The target is a gene transfer agent protein from Alphaproteobacteria.

Target sequence: MSVSRELQTAILNALVADAGVGALVGDRIYDGMPSNGQYPCITVGPTDSFNEDLACVDARTETVQLDVWSRDQGRMGPCKDICDAVKDALHLADITLTQHALIRIRTGGIRVFRDADGITAHGVVTVEADLEEING

Starting minibinder: GAKEAAEKVREVYEEYKKYFSEESKRLVEEFLKLAVDFGAVGFLIVMYRILKELYYAYKYGSEEEFLARLKESQKEIKSFYKNLLKFVEQKKNR

Computed backbone of the complex, before any changes:
């Protein structure tokens, strides 16, 4: 399993297991927005990967974008609450991987805005993880 | 290798050691020993980045920004050390 896939799975599992996230979105945590996705929800977006600059290249930095979606007549508060719950679930979280070692996981910026439809709020939570291969 | 990375980490750490809590100082010292012993180069690289972020906050940020970064860095070091312990256990189980 690639590092990006293992990390994505671990992030999804951590969100599903978190009581605070579950209280707000239930089980509506998707790997990409389905055509009939229900609100509120969290979707996993683009992932970027970057190798470390030092001589031994056993470490990797992964950036995962999480998208938070809510509808409350354009009010952004519910989306902000979900973003905060996601941060609480993931920032410096105690996550165990099997094929890679998690060095550090942290949330970066949170950005919330209203979609063009005027009724959907969209939050972006950036997750950064540093990993090292165990079988190196 | 790991010894070289640890030397770079220690050079930066000694500059900011006086600002760290006693718990954080202990964790950094134990981290450096374990990381070298188990060849955890990736962990040493990330520790170096944590310390460099603190350096940039000190040099280019306000006092408030530095203190906030310092507090966060110490939380990161604590979480980071727990992850190193997991790595060490996984290496032992090979």
């Amino acid at each position: 399993m690639s590092v990006s896939r293992e990390l994505q799975t671990a992030i999804l599992n951590a969100l599903v297991a978190d009581a605070g996230v579950g209280a707000l979105v239930g089980d509506r945590i998707y790997d990409g927005m389905p055509s009939n996705g229900q609100y509120p929800c969290i979707t996993v977006g683009p992932t970027d990967s970057f190798n470390e600059d030092l001589a031994c290249v056993d470490a990797r930095t992964e950036t995962v974008q999480l998208d938070v979606w809510s509808r409350d007549q354009g009010r952004m508060g519910p989306c902000k609450d979900i973003c905060d719950a996601v941060k609480d679930a993931l920032h410096l979280a105690d996550i165990t991987l099997t094929q890679h070692a998690l060095i550090r996981i942290r949330t970066g910026g949170i950005r919330v805005f209203r979609d063009a439809d005027g009724i959907t709020a969209h939050g972006v939570v950036t997750v950064e993880a540093d990993l090292e291969e165990i079988n190196g | 290798g790991a010894k070289e990375a640890a030397e770079k980490v220690r050079e930066v750490y000694e500059e900011y050691k006086k600002y760290f809590s006693e718990e954080s100082k202990r964790l950094v010292e134990e981290f450096l020993k374990l990381a070298v012993d188990f060849g955890a180069v990736g962990f040493l690289i990330v520790m170096y980045r944590i310390l460099k972020e603190l350096y940039y906050a000190y040099k280019y940020g306000s006092e408030e920004e530095f203190l906030a970064r310092l507090k966060e860095s110490q939380k990161e070091i604590k979480s980071f050390y727990k992850n190193l312990l997991k790595f060490v256990e996984q290496k032992k189980n090979r």

All structures and binding changes here are computed predictions, not measurements.

## Variant 1

With E53Y+N83Y+Q90V, the binder is predicted to bind far less readily than its parent, the starting design. In the parent, Glu53 forms a salt bridge with target Arg106, while Asn83 and Gln90 hydrogen-bond to the target backbone at Ile103 and Leu97, respectively. The variant has no reliable pose, so blaming the loss of these polar links is an inference.

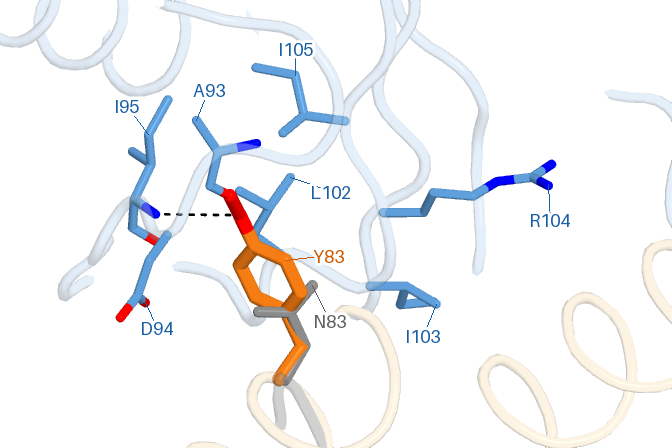
N83Y near target Leu102, Ile103 and Arg104, with the old side chain gray, the new one orange and target residues blue. Here and below, any dashes link polar atoms that lie close in one sampled model; some don't hold up in repeat predictions, and the text doesn't count them.

## Variant 2

F43M is a large predicted regression from the parent. Binder Phe43, early in helix 3, rests against target Ala101 and Ile103, and its backbone bonds to target Glu132. With methionine, no convincing complex forms. Hydrophobicity alone seems insufficient here, and a flat, rigid ring may be what fits.

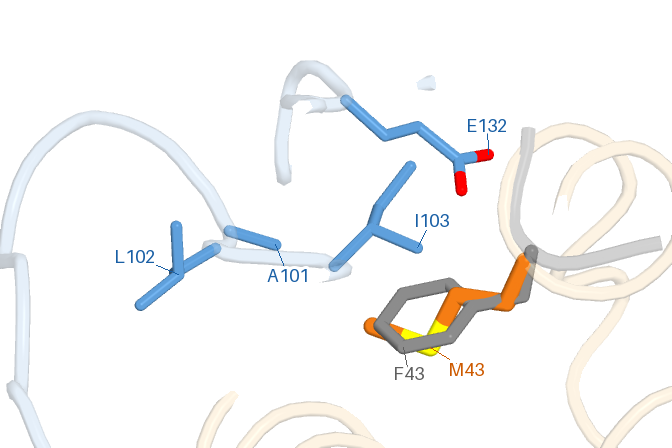
F43M beside target Ala101, Ile103 and Glu132.

## Variant 3

Versus the parent, E53I+R69H+K75Q is expected to bind worse. His69 removes a positive charge near target Arg106, but Ile53 gives up the salt bridge to that same arginine. Position 75 only grazes target Leu92 either way. The lost bridge, plus lost contacts from binder Glu72 and Glu76, may outweigh any relief from repulsion.

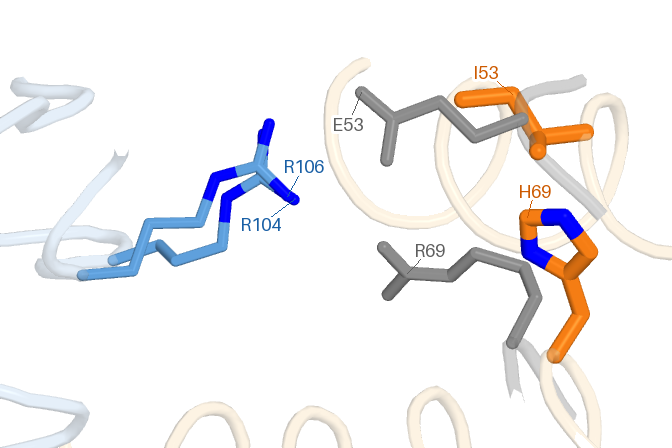
E53I+R69H near target Arg104 and Arg106.

## Variant 4

With A40K+F43V+K91V applied, predicted binding is sharply reduced, and the binder's placement becomes uncertain. Val43 lacks the ring that lay against target Ile103, and valine's side chain cannot replace the bond from binder Lys91 to the target Ile134 backbone. Variant 2 makes position 43 a suspect, though it is not isolated here.

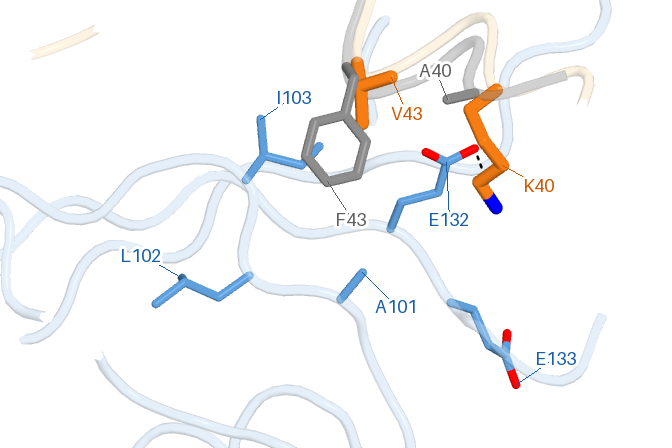
A40K+F43V near target Ala101, Ile103 and Glu132.

## Variant 5

Carrying F43L+V46W+K91V, the binder is modelled to bind much less readily, with no dependable pose. Binder Val46 normally nestles against target Ile103, Arg104 and Asp130, where tryptophan may be too bulky. The ring at binder position 43 and the Lys91 side chain also go again.

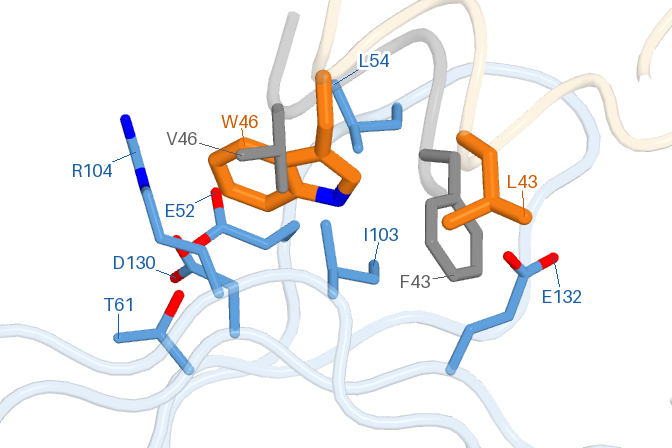
F43L+V46W near target Ile103, Arg104, Asp130 and Glu132.

## Variant 6

R69E+S79L+F87N is a major computed step back from the parent. Glu69 should in principle suit target Arg106. However, Leu79 lacks the hydroxyl for bonding to the target Leu92 backbone, and Asn87 removes a ring that covers target Ala101 and Glu132. Those losses plausibly dominate, though there is no trustworthy complex to inspect.

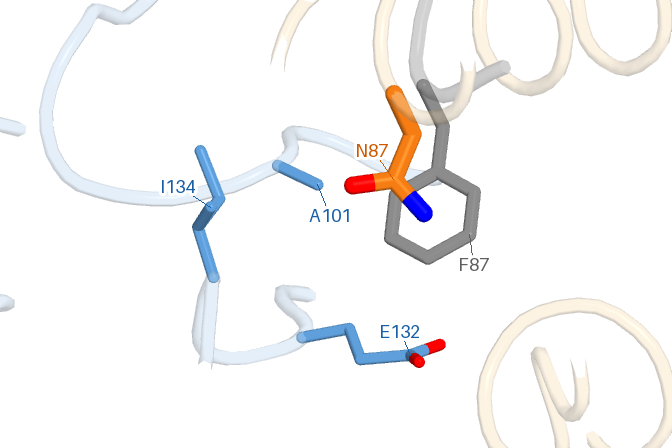
F87N beside target Ala101, Glu132 and Ile134.

## Variant 7

Compared with the parent, R69Y is predicted to bind worse. Binder Arg69 looks unfavorable beside target Arg106, yet tyrosine makes no lasting contact, and the salt bridges from binder Arg49 to target Asp130 and binder Glu53 to target Arg106 both disappear. Removing an apparent repulsion may unsettle the charge pairs around it.

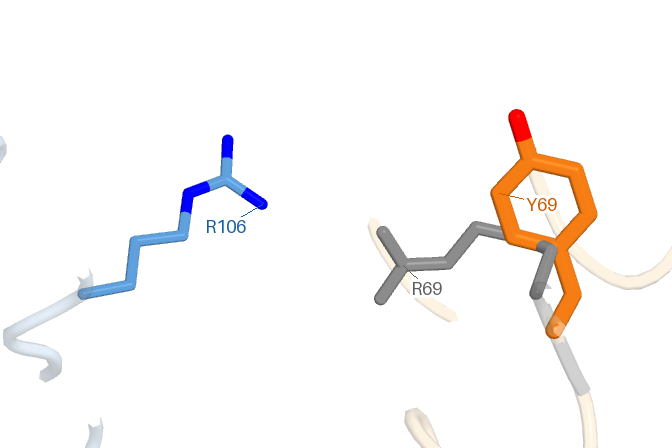
R69Y near target Arg106.

## Variant 8

With V41D+F43L+Q90V, expected binding drops steeply, and no clear docking emerges. Asp41 adds an acid near target Glu132, Leu43 again replaces the ring, and Val90 loses the amide that bonds to the target Leu97 backbone. Any of these could contribute.

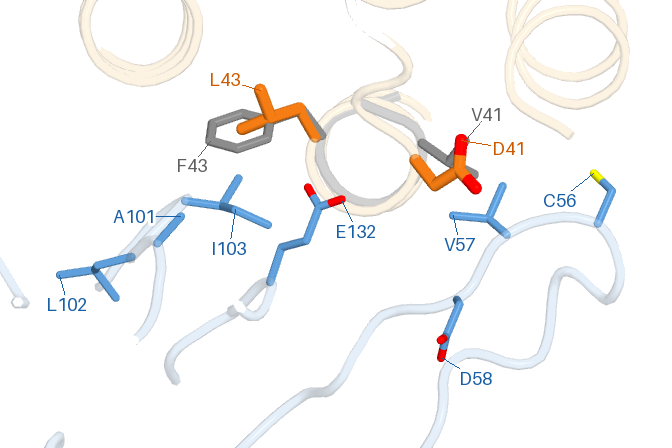
V41D+F43L near target Asp58, Ile103 and Glu132.

## Variant 9

A40E+E76R+K86A leaves the binder predicted to bind far less readily, without a settled pose. Binder Glu76, on helix 4, pairs with target Arg104 and Arg106, so reversing its charge probably turns attraction into repulsion. Ala86 also cannot keep lysine's salt bridge to target Asp94 or its hydrogen bond to target Thr96.

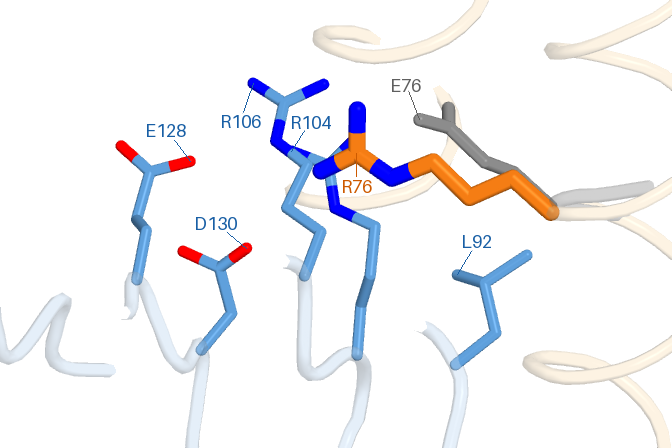
E76R laid onto the parent's pose, near target Leu92, Arg104 and Arg106.

## Variant 10

E72K+K75F+R94Q gives essentially no predicted change, so the parent stays. Lys72 drops the hydrogen bond to target His91, while Phe75 now leans on that histidine. Gln94 keeps arginine's contacts with target Ile134 and Asn135. Binder Arg49 and Glu53 lose their salt bridges, so the new packing may just offset the losses.

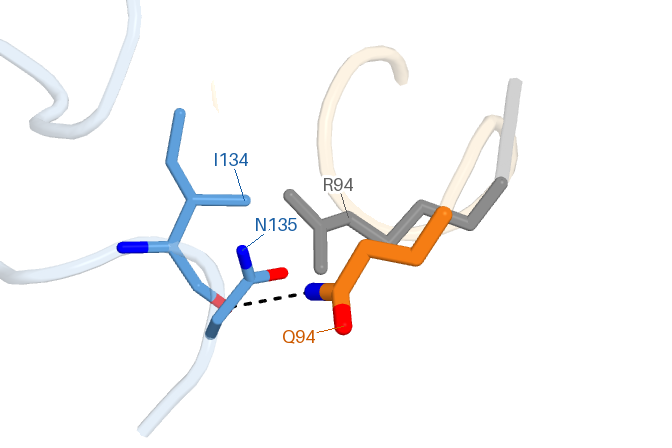
R94Q beside target Ile134 and Asn135.

## Variant 11

Versus the parent, F43H+Y55E+R94Q is predicted to bind better, and it becomes the new parent. His43 keeps a flat ring against target Ile103 and the backbone bond to target Glu132, then adds a side-chain hydrogen bond to that glutamate. The backbone of binder Val41 now bonds to it too.

Glu55 has no stable target contact, and Gln94 behaves much like the arginine it replaces. Histidine is the likeliest contributor, since it suits a spot where a hydrophobic residue meets an acid, but no variant tests it alone.

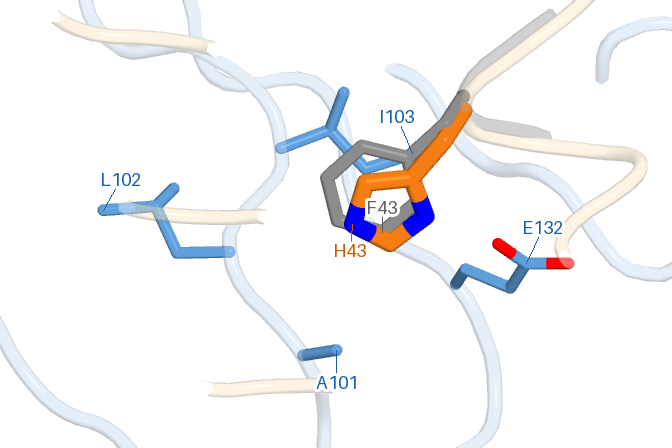
F43H beside target Ala101, Ile103 and Glu132.

## Variant 12

With K86R+Q90F+Q94N applied, modelled binding is reduced. Arg86 retains the bridge to target Asp94 but loses target Thr96. Phe90 still touches target Ile134 but cannot bond to the target Leu97 backbone, and the shorter Asn94 lets go of target Ile134 and Asn135. Hydrogen-bond reach and geometry appear to matter along this stretch.

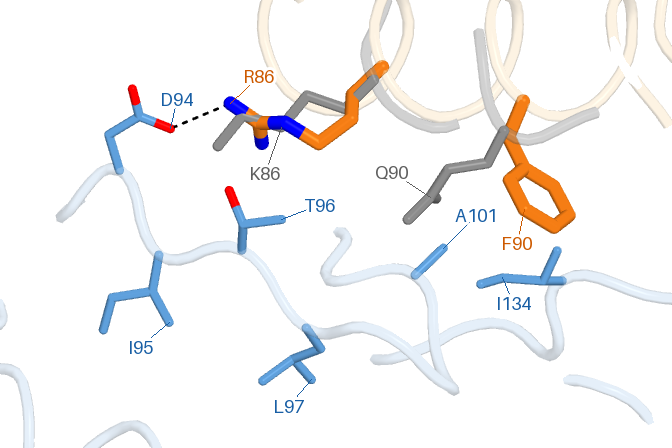
K86R+Q90F near target Asp94, Thr96, Leu97 and Ile134.

## Variant 13

Given I45H+E76Q+Q94L, the binder is expected to bind less readily. His45 only brushes target Leu54, where isoleucine packed. Gln76 stays against target Leu92 but loses the salt bridges to target Arg104 and Arg106, and Leu94 forfeits the hydrogen bond to target Asn135. Each mutation sheds an interaction, so the cost may be shared.

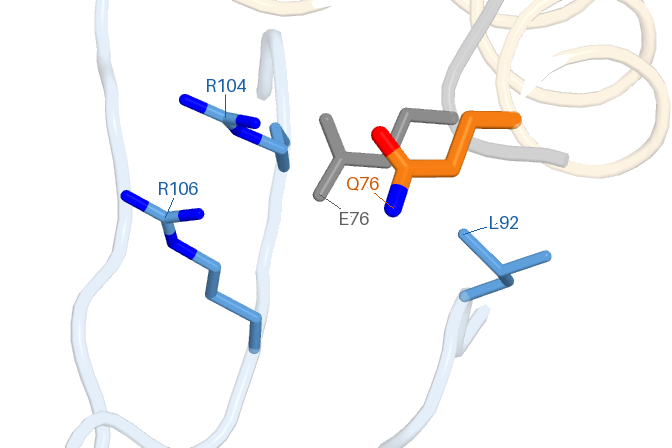
E76Q near target Leu92, Arg104 and Arg106.

## Variant 14

V41R+V46N+I50W is a predicted improvement on the parent, and all three mutations carry forward. Arg41 keeps valine's contacts with target Cys56 and Glu132 and adds a hydrogen bond to the target Ala55 backbone. Asn46 loses its packing against target Arg104, which binder Phe80 now contacts, while Trp50 only skims that arginine, as isoleucine did. The longer reach of Arg41 may help, but the gain belongs to the set.

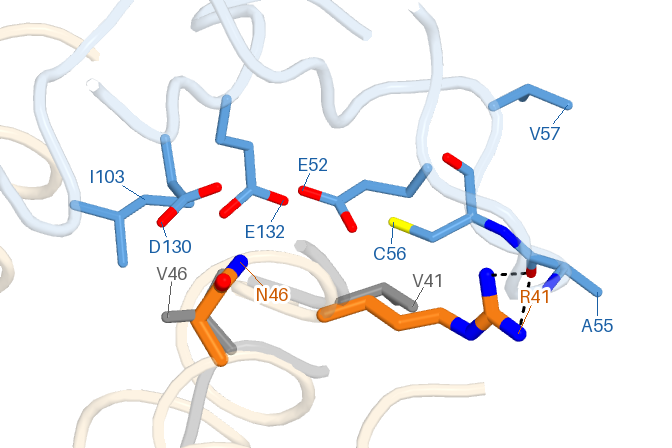
V41R+V46N near target Ala55, Cys56, Ile103 and Asp130.

## Variant 15

Against this new parent, A40G+R41L+E72K is computed to bind far worse. Leu41 shifts to target Val57 and loses the bond to target Ala55, and binder Ile45 leaves target Cys56. Binder positions 40 and 72 had little contact to lose. Glycine may loosen the loop before helix 3, but the contacts do not fully explain so large a drop.

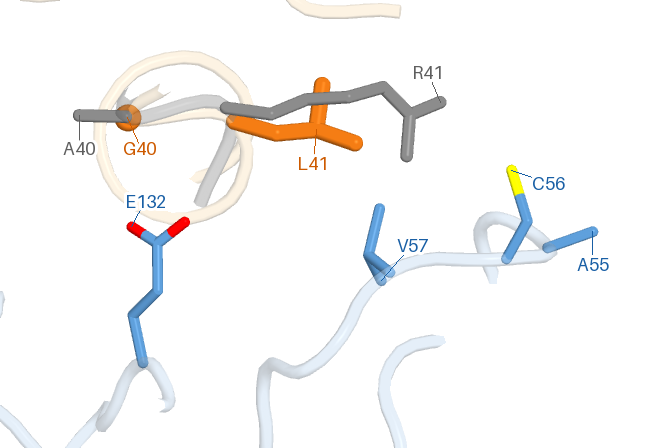
A40G+R41L near target Ala55, Cys56, Val57 and Glu132.

## Variant 16

With A40L+E76D+N83E, predicted binding falls heavily, and the binder cannot be placed reliably. Binder Ala40 and Glu76 make only marginal contact in this parent, which points toward Asn83. That residue fits against target Leu102 and Ile103 and bonds to the latter's backbone, a job probably ill suited to a longer, charged side chain with no hydrogen-bond donor.

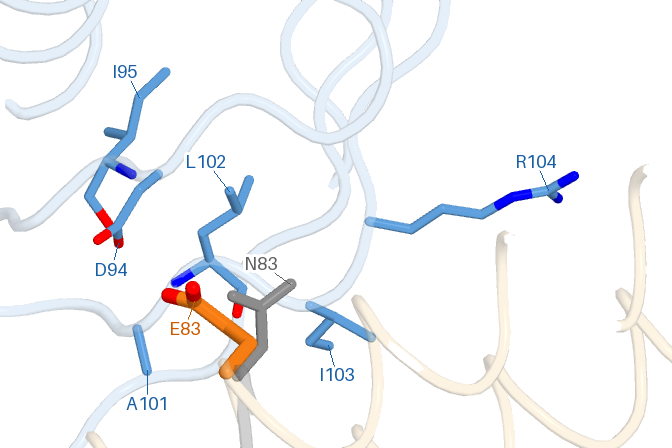
N83E laid onto the parent's pose, near target Asp94, Leu102 and Ile103.

## Variant 17

F87W makes the binder bind far less readily in the prediction. Tryptophan keeps phenylalanine's contacts with target Ala101, Glu132 and Ile134, and even adds a hydrogen bond to the target Glu133 backbone. The contacts do not explain the loss, though the larger ring may fit poorly.

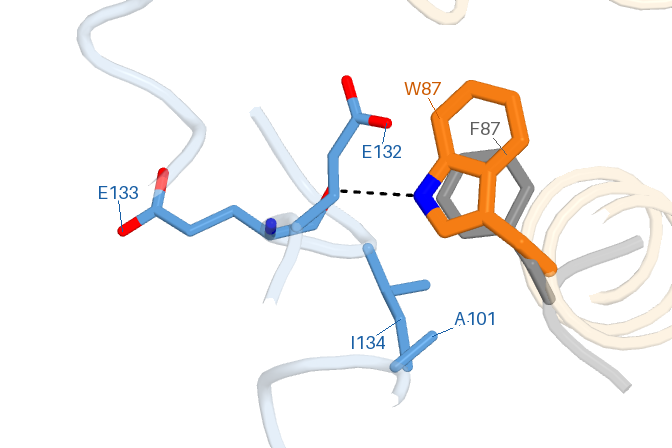
F87W beside target Ala101, Glu132, Glu133 and Ile134.

## Variant 18

N46V is a predicted improvement on the parent and is kept. Restoring valine recovers packing against target Arg104, alongside target Ile103 and Asp130, suggesting that a small hydrophobic side chain fits best. Variant 14 therefore probably improved despite Asn46. Binder Arg41 loses its bonds to target Ala55 and Glu132 and pairs with target Asp58, so those bonds seem dispensable.

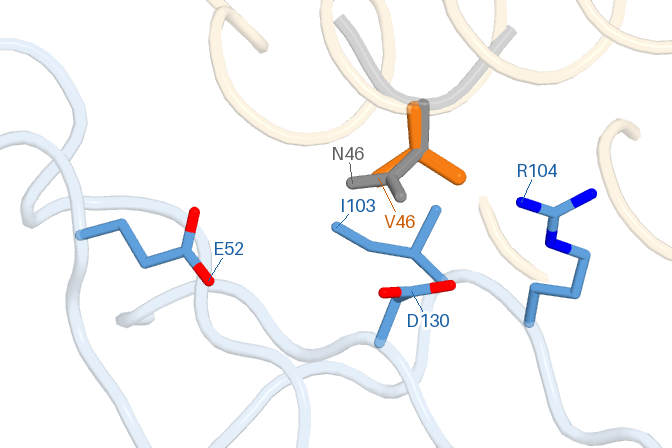
N46V beside target Ile103, Arg104 and Asp130.

## What the predictions favor

Variant 18 is the best design overall. It differs from the start by V41R+F43H+I50W+Y55E+R94Q and is predicted to bind far better, with a confidently modelled interface.

Final sequence: GAKEAAEKVREVYEEYKKYFSEESKRLVEEFLKLAVDFGARGHLIVMYRWLKELEYAYKYGSEEEFLARLKESQKEIKSFYKNLLKFVEQKKNQ

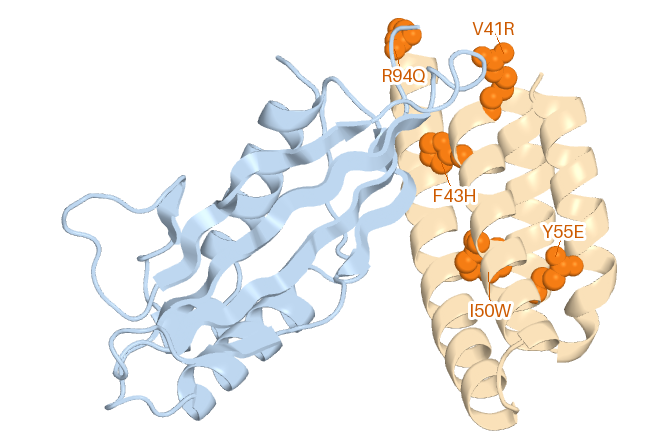
The final complex, with the target pale blue, the binder pale orange and side chains that differ from the start as orange spheres.

The predictions favor closely sized side chains over target Ala101 and Ile103: binder Val46, Phe80 and Phe87, plus a flat ring at position 43, where histidine can also bond to target Glu132.

Around that core they favor complementary charges. Binder Glu53 and Glu76 face target Arg104 and Arg106, while binder Arg41, Arg49 and Lys86 meet target Asp58, Asp130 and Asp94, respectively. Binder Asn83, Gln90, Lys91 and Gln94 supply polar groups for the target's exposed backbone.

The clearest things to avoid, each tested alone, are methionine at binder position 43, asparagine at 46, tyrosine at 69 and tryptophan at 87. Combined mutations also argue, less firmly, against leucine or valine at 43, removing the charge at 76, and replacing the amides at 83 and 90.